Interviewer: What chemical problem does this site on the ATP synthase F1 delta/epsilon subunit N-terminal domain-containing protein pose?

Designer: Its strands and loops mix hydrophobic side chains with polar and acidic ones, so an antibody must cover greasy patches while satisfying hydrogen bonds and charges. All structures and binding effects here are computed by a predictive model, not measured.

Interviewer: The target reads: MHLEIVTPEASLVSGEVESVTVPGANGPFQMLNNHAAIVSTLVKGEVKFLGNPSIAEGYENKLSKDKDGKWVMEINSGTVQMADNKIIVLAD

The starting antibody Fv reads: VH: EVQLVESGGGVVQPGGSLRLSCVASGFTFRRSEINWVRQAPGKGLEWVAFVRFSEASKYYAESVRGRFTISRDDSKNTVFLQMDSLRPEDTAIYYCAKLTIFKFPDYASAAFEHWGQGTLVTVSS VL: QSALTQPASVSGSPGQSITISCTGTSSDLERYPALSWYRQHPGEAPKAIIFDVSKRLSGISNRFSGSKFGNTASLTISGLQAEDEADYYCAASSLLTGTLFGGGTKVTVL

Co-folded model of the target and the binder:
């Protein structure tokens, strides 16, 4: 599935991923291929994704890797939309 | 008070160019999504393009892709629509509209909460 | 062709209720999940009246209500008044790919 993570400064992440976990209002939830279409509010927490998408040049220090090899990005709030195996995260 | 004011419309021949401006006030501009929506004479509304945040993402309707370029200058609170290779079917009132994301605990929605008054573009010989 | 289908016109007498339909495909409504309605008086810009299917924008009369069943959204105007004579557009918005508009409905107050 394709992931885009967009902040006011840049489109930070763009490309193919195997999974995405986002900080939903009722706790973290994971999206995989063929996940049902959703539009959700995100709270303070971590966006995690597995894969090797493109990361914006000069912004690599805003991401880390966890012990499972997933990319991790902290956000203060946001919105996610999932449809047609495409995910956009509007992050703050 | 949120305000959007379009300018730069006019009469051009087919194949010509125009640049529209939308000056915004009353909200945090750099965190906004601004859209162009057009309306041909006697016709309905047609979404044209958006730019969100400080140009972090842009998207275009297929009918204008490759001919129109949306951009923004956050220091001037202004969104631009550069229109090249204009055709008679591009004749319309062009509105600048702000998409507002309405957040609820478990979901979100969106609507064009604020509109400018529009600027007329006429493409004719 | 508009991706969202609306009747070209609807008419009613003062004090009556009218309903405007807006139908899309299941695919389009999944891809463009944010439903909204706009009113446009002649010579004016559109004005948002309903968002999220049924929620009124600030300052919009409670005579305006929205609903959705299956792939059809509906705008109902109760207590029809002369000022309600306008064009009405439904829209479906996406954070990914922009917005689909309906073809518009001319409301006439008889």
């Amino acid at each position: 599935m394709h992931l885009e993570i967009v902040t006011p400064e840049a489109s930070l992440v763009s490309g193919e991923v195997e999974s995405v976990t986002v900080p939903g209002a009722n706790g973290p939830f994971q999206m995989l291929n063929n996940h049902a279409a959703i539009v959700s509010t995100l709270v303070k927490g971590e966006v995690k994704f597995l894969g090797n998408p493109s990361i914006a040049e000069g912004y690599e220090n805003k991401l880390s890797k966890d012990k499972d090899g997933k990319w991790v990005m902290e956000i203060n709030s946001g919105t996610v939309q999932m449809a047609d195996n495409k995910i956009i995260v509007l992050a703050d | 008070e949120v305000q959007l004011v379009e300018s730069g419309g006019g009469v051009v021949q087919p194949g010509g160019s125009l640049r529209l401006s939308c000056v915004a006030s009353g909200f945090t501009f750099r965190r906004s999504e601004i859209n162009w929506v057009r309306q041909a004479p006697g016709k309905g509304l047609e979404w044209v393009a958006f730019v969100r945040f400080s140009e972090a993402s842009k998207y275009y309707a297929e009918s204008v892709r490759g001919r129109f370029t949306i951009s923004r200058d956050d220091s001037k609170n202004t969104v631009f629509l550069q229109m090249d290779s204009l055709r008679p079917e591009d004749t319309a009132i062009y509105y600048c509209a702000k998409l507002t994301i309405f957040k609820f605990p478990d979901y979100a929605s969106a609507a064009f909460e604020h509109w400018g008054q529009g600027t007329l573009v006429t493409v004719s010989s | 062709q508009s991706a969202l289908t609306q009747p070209a016109s609807v008419s009613g007498s003062p004090g009556q209720s009218i309903t405007i339909s807006c139908t899309g495909t299941s695919s389009d409504l999944e891809r463009y999940p944010a439903l909204s309605w706009y009113r446009q008086h002649p010579g004016e810009a559109p004005k948002a009246i309903i968002f999220d299917v049924s929620k009124r924008l600030s300052g919009i009369s409670n005579r305006f209500s929205g609903s959705k069943f299956g792939n059809t959204a509906s705008l109902t105007i109760s207590g029809l008044q002369a000022e309600d004579e306008a064009d009405y557009y439904c829209a479906a918005s996406s954070l990914l790919t922009g917005t689909l508009f309906g073809g518009g409905t001319k409301v006439t107050v008889l």

Designer: Numbering is sequential along each chain. Antibody residues are marked VH or VL; unmarked residues are the target's.

Interviewer: The first mutant is VH p.Phe53Tyr/p.Tyr107Ser. VH Phe53 rests on Val6, Thr7, Pro8 and Leu90, and VH Tyr107 makes a backbone hydrogen bond to Thr41. What happens?

Designer: The pair is expected to enhance affinity and becomes the parent sequence. VH Tyr53 keeps those contacts except Leu90, and VH Ser107 keeps the bond. VH Ala108 gains packing on Val39 and Ser40, though some VL contacts lapse. A smaller neighbour may let it settle closer, but neither swap is isolated.

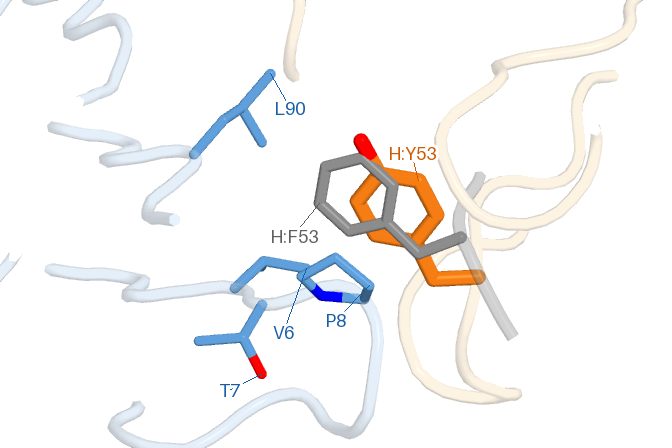
VH p.Phe53Tyr beside Val6, Thr7, Pro8 and Leu90, with the old side chain gray, the new orange and target residues blue. Here and below, any dashes link polar atoms that lie close in one sampled model; some don't hold up in repeat predictions, and the text doesn't count them.

Interviewer: What about VH p.Ala108Trp/VL p.Arg31His? VH Ala108 also bonds backbone to backbone with Val39, and VL Arg31 forms a salt bridge with Asp84.

Designer: They are expected to reduce affinity sharply. No reliable binding arrangement emerges. Tryptophan may crowd the strand, and mostly neutral histidine is a poor substitute in a salt bridge.

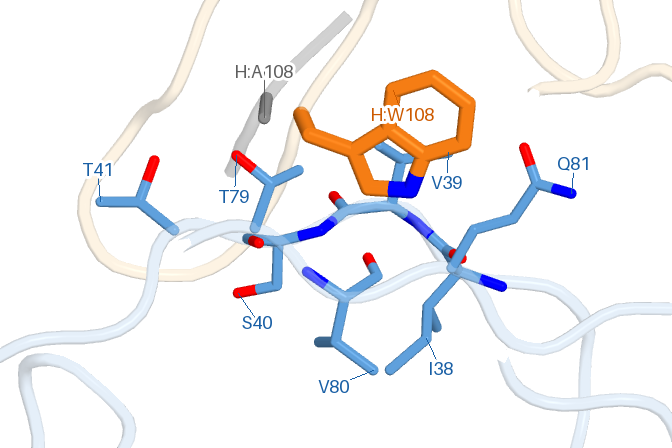
VH p.Ala108Trp overlaid on the parent's pose near Val39, Ser40 and Thr41.

Interviewer: And VH p.Asp106Pro, where the aspartate only grazes Ala25, Asn26 and Ser40?

Designer: Even so, it is expected to reduce affinity greatly. The model cannot place the antibody with confidence. Proline restricts the backbone and lacks an amide hydrogen, which may spoil this loop's fit.

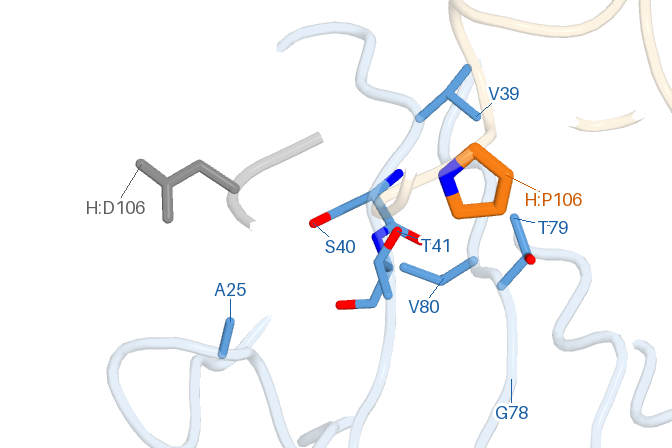
VH p.Asp106Pro overlaid on the parent's pose near Ala25, Ser40 and Thr41.

Interviewer: Take VL p.Leu95Met/p.Leu96Val. VL Leu95 lies against Gln81 and bonds to it through its backbone; VL Leu96 covers Lys86 and Ile88.

Designer: Expect these to reduce affinity heavily. Both positions keep their partners and add one, but the backbone bond from VH Ala108 to Val39 disappears. Even similar hydrophobic shapes may shift the wider interface.

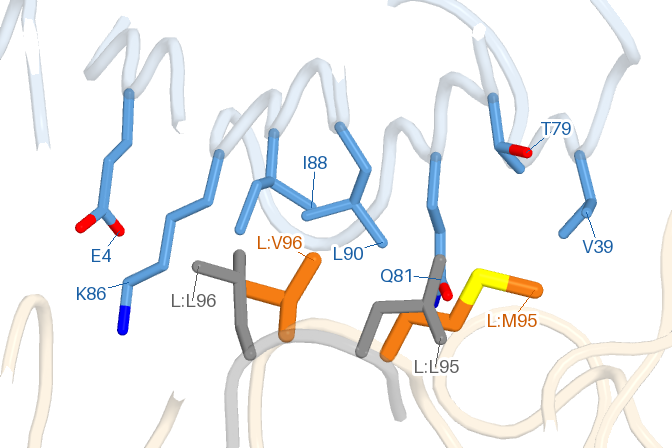
VL p.Leu95Met/p.Leu96Val among Thr79, Gln81, Lys86 and Ile88.

Interviewer: How does VL p.Pro33Glu/p.Leu95Asn fare? VL Pro33 sits on Val39 and Gln81, beside that same leucine.

Designer: It is expected to reduce affinity severely, leaving no trustworthy pose. Polar groups probably pay a price for shedding water where nonpolar ones fit.

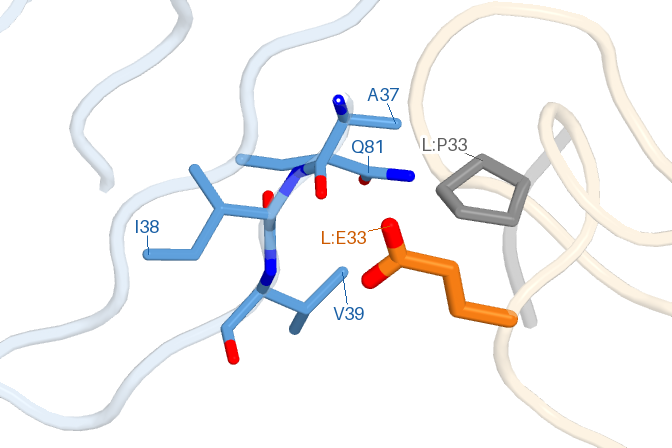
VL p.Pro33Glu near Ala37, Val39 and Gln81.

Interviewer: Consider VH p.Tyr53His/VL p.Ser94Asp. The tyrosine covers Val6 through Pro8, and the serine hydrogen-bonds to Gln81.

Designer: This mutant is expected to reduce affinity substantially. VH His53 moves to Ala10 and the Glu9 backbone, while VL Asp94 merely brushes Gln81. Either the lost ring packing or the lost bond could be responsible.

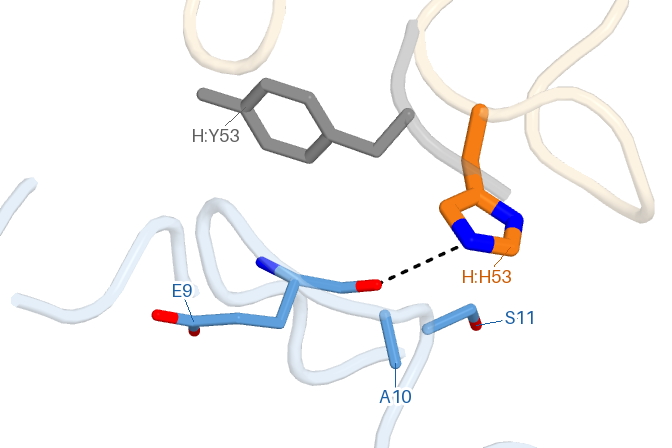
VH p.Tyr53His near Glu9, Ala10 and Ser11, with the old binder overlaid on the new pose.

Interviewer: What of VL p.Glu30Gly? That glutamate skims Ala37 and Ala83.

Designer: The swap is expected to enhance affinity, so it joins the parent sequence. Glycine makes little contact itself, but VL Pro33 gains packing on Ala83. Removing a negative charge near Asp84 plausibly eases repulsion.

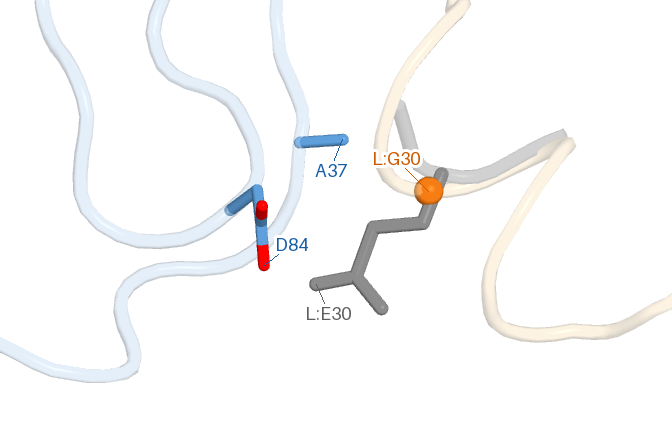
VL p.Glu30Gly near Ala37 and Asp84.

Interviewer: And VH p.Pro105Gly/VL p.Ser93Thr? The proline lightly touches Ala25 and Thr41, and the serine lightly touches Gln81.

Designer: Together they are expected to enhance affinity, and both carry forward. Their own contacts stay faint, but VH Asp106 gains a backbone bond with Thr41 as VH Phe104 loses one. Glycine may let the loop readjust, though the threonine could also contribute.

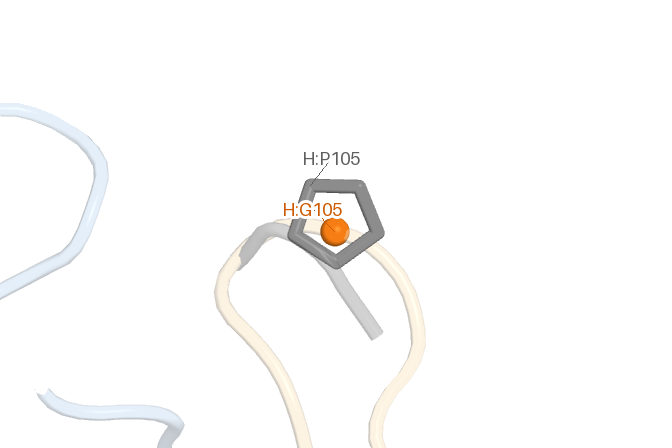
VH p.Pro105Gly, with no target residue close enough to draw.

Interviewer: Next is VH p.Phe104Leu/VL p.Leu95Ala. The phenylalanine now just grazes Thr41, while the leucine still holds Gln81.

Designer: The combination is expected to reduce affinity drastically. No dependable complex appears. Alanine may leave a gap over Gln81, or the phenylalanine may support its loop.

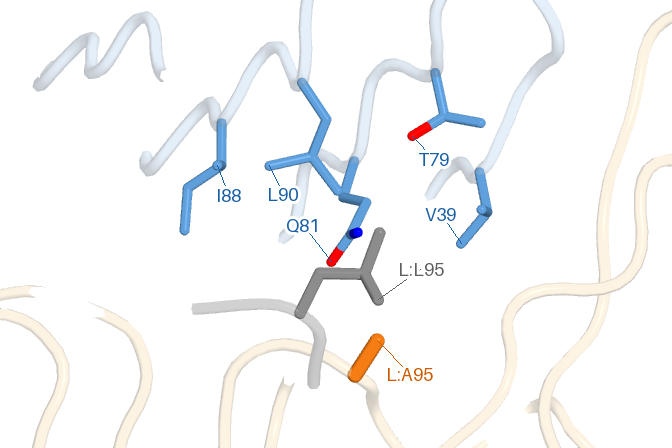
VL p.Leu95Ala near Val39, Thr79, Gln81 and Ile88.

Interviewer: What about VH p.Ile101Leu/VL p.Leu95Met, with the isoleucine resting on Thr79 and the leucine on Gln81?

Designer: That is expected to reduce affinity by a wide margin. VL Met95 adds Thr79 and Ile88, but VH Leu101 hardly reaches Thr79, and VL Arg31 loses its Asp84 salt bridge. Side-chain shape seems to matter more than added contact.

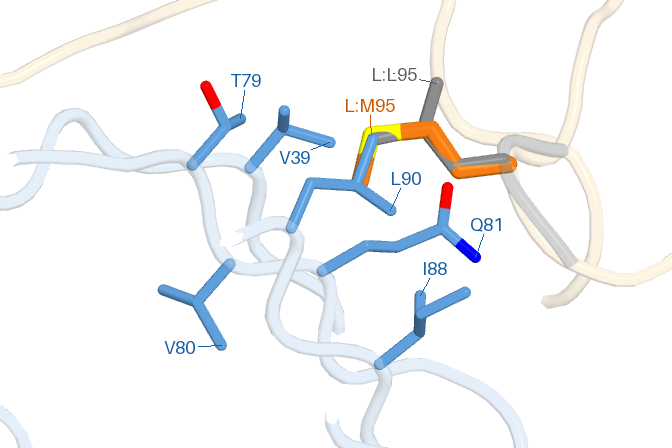
VL p.Leu95Met near Thr79, Gln81 and Ile88.

Interviewer: And VH p.Ser54Arg, at a serine that only brushes Pro8?

Designer: It is expected to reduce affinity. Arginine lies against Glu9 and bonds to its backbone, but VH Arg52 trades Leu90 for Val6 and VH Ala56 trades Ala10 for Ser11. The new contact apparently pulls the loop out of position.

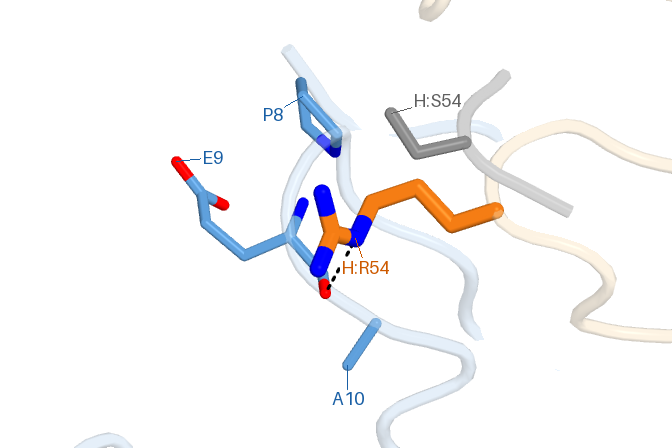
VH p.Ser54Arg beside Pro8, Glu9 and Ala10.

Interviewer: Consider VH p.Tyr53Asp/p.Gly105Tyr. The tyrosine spans Val6 through Pro8; the glycine skims Ala25 and Thr41.

Designer: These swaps are expected to reduce affinity steeply. VH Tyr105 bonds to Asn26 and the Ala25 backbone, but VH Asp53 abandons its patch and VH Arg31 loses its salt bridge with Asp92. An acid probably suits that largely nonpolar patch poorly.

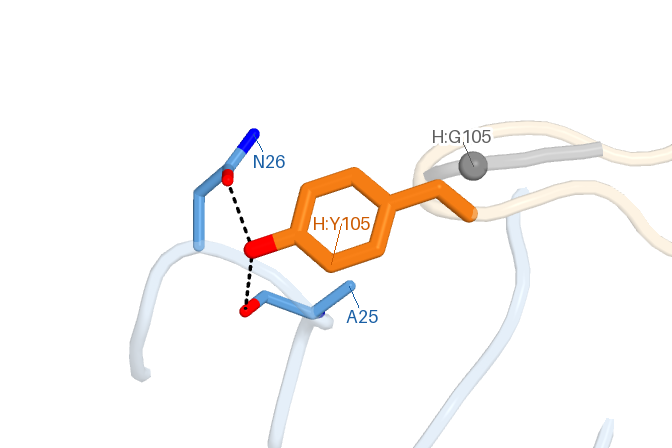
VH p.Gly105Tyr beside Ala25 and Asn26.

Interviewer: How about VH p.Ile101Ser, at the residue covering Thr79?

Designer: Alone, it is expected to reduce affinity greatly. Serine makes no stable contact, and the antibody sits differently. The branched hydrophobic side chain likely helps fix the orientation.

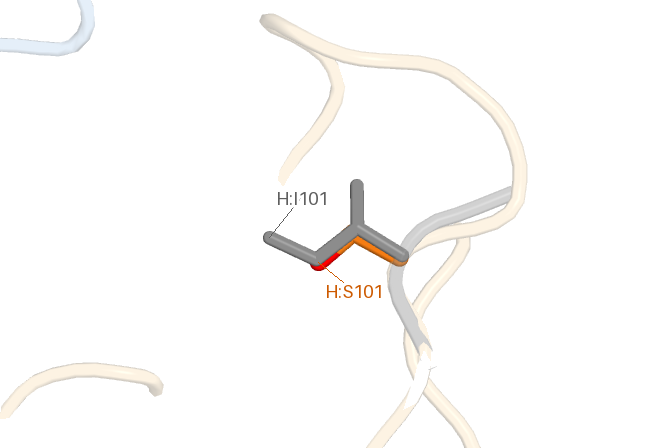
VH p.Ile101Ser, with the old binder overlaid on the new pose and no target residue close enough to draw.

Interviewer: Take VH p.Ser54Pro/VL p.Leu96Phe. The serine grazes Pro8, and the leucine rests on Lys86 and Ile88.

Designer: The pair is expected to reduce affinity strongly. VL Phe96 keeps both partners and VH Pro54 meets Glu9 and Ala10, but VH Arg52 leaves Leu90, VH Tyr53 leaves Val6 and VH Ala56 leaves Ala10. That suggests a displaced loop again, though the phenylalanine may share the blame.

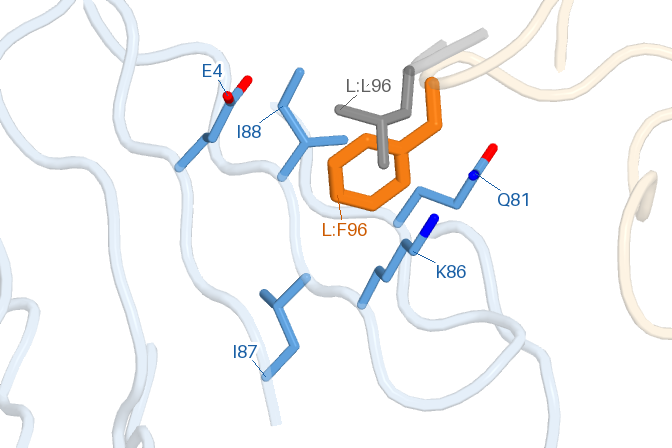
VL p.Leu96Phe near Gln81, Lys86 and Ile88.

Interviewer: What of VH p.Ser57Gly/p.Phe104Glu, whose original residues lightly touch Val6 and Thr41, respectively?

Designer: They are expected to reduce affinity. VH Gly57 loses contact, VH Glu104 stays marginal, and VH Arg52 and VH Ala56 slide from Leu90 and Ala10 onto Val6. The contacts don't reveal which swap matters.

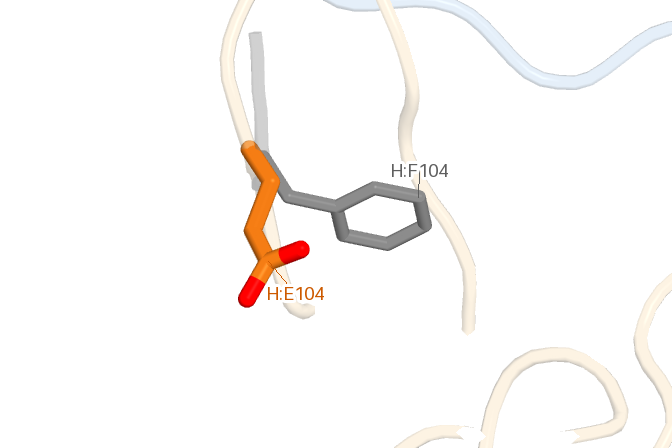
VH p.Phe104Glu, with no target residue close enough to draw.

Interviewer: And VH p.Arg31Gly/p.Ala108Lys? The arginine touches Pro8 and pairs with Asp92; the alanine hugs Val39 and Ser40.

Designer: This mutant is expected to reduce affinity sharply, with no convincing pose. Glycine cannot make the salt bridge, and lysine, like tryptophan earlier, may be too large beside the strand.

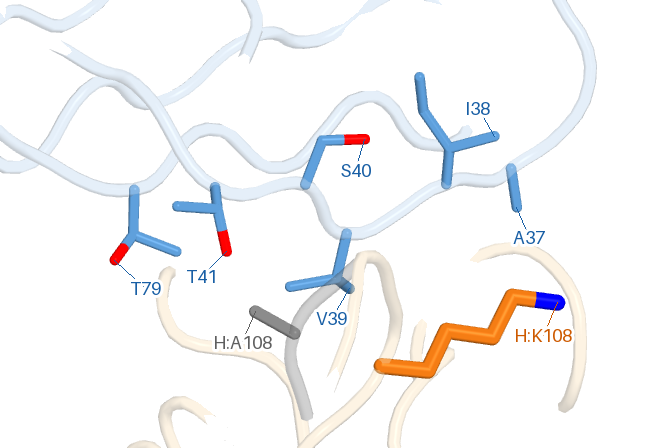
VH p.Ala108Lys overlaid on the parent's pose near Val39, Ser40 and Thr41.

Interviewer: Which design comes out best overall?

Designer: The one carrying VH p.Phe53Tyr/p.Pro105Gly/p.Tyr107Ser and VL p.Glu30Gly/p.Ser93Thr. It is expected to enhance affinity greatly over the start, and its interface is modelled with confidence. It reads: VH: EVQLVESGGGVVQPGGSLRLSCVASGFTFRRSEINWVRQAPGKGLEWVAFVRYSEASKYYAESVRGRFTISRDDSKNTVFLQMDSLRPEDTAIYYCAKLTIFKFGDSASAAFEHWGQGTLVTVSS VL: QSALTQPASVSGSPGQSITISCTGTSSDLGRYPALSWYRQHPGEAPKAIIFDVSKRLSGISNRFSGSKFGNTASLTISGLQAEDEADYYCAATSLLTGTLFGGGTKVTVL

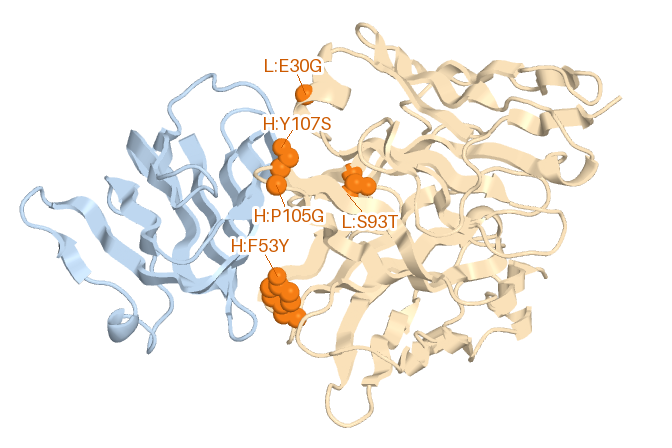
The final complex, with the target pale blue, the binder pale orange and side chains differing from the start as orange spheres.

Interviewer: So what does this target want from a binder?

Designer: The predictions favor backbone bonding along Val39 to Thr41 by VH Asp106, VH Ser107 and a small VH Ala108, with glycine just before them. They favor a large aromatic ring at VH 53 over Val6 to Pro8, VH Arg52 on Leu90 and VH Ile101 on Thr79. Around Gln81 and Ile88, they favor nonpolar VL Pro33, VL Leu95 and VL Leu96, plus a hydrogen bond from VL Ser94. Arginines at VH 31 and VL 31 meet Asp92 and Asp84.

They disfavor an acid at VL 30, proline at VH 106, serine at VH 101 and arginine at VH 54. Bulk at VH 108 and replacements for VL Leu95 also look unwise, although that evidence comes only from paired swaps.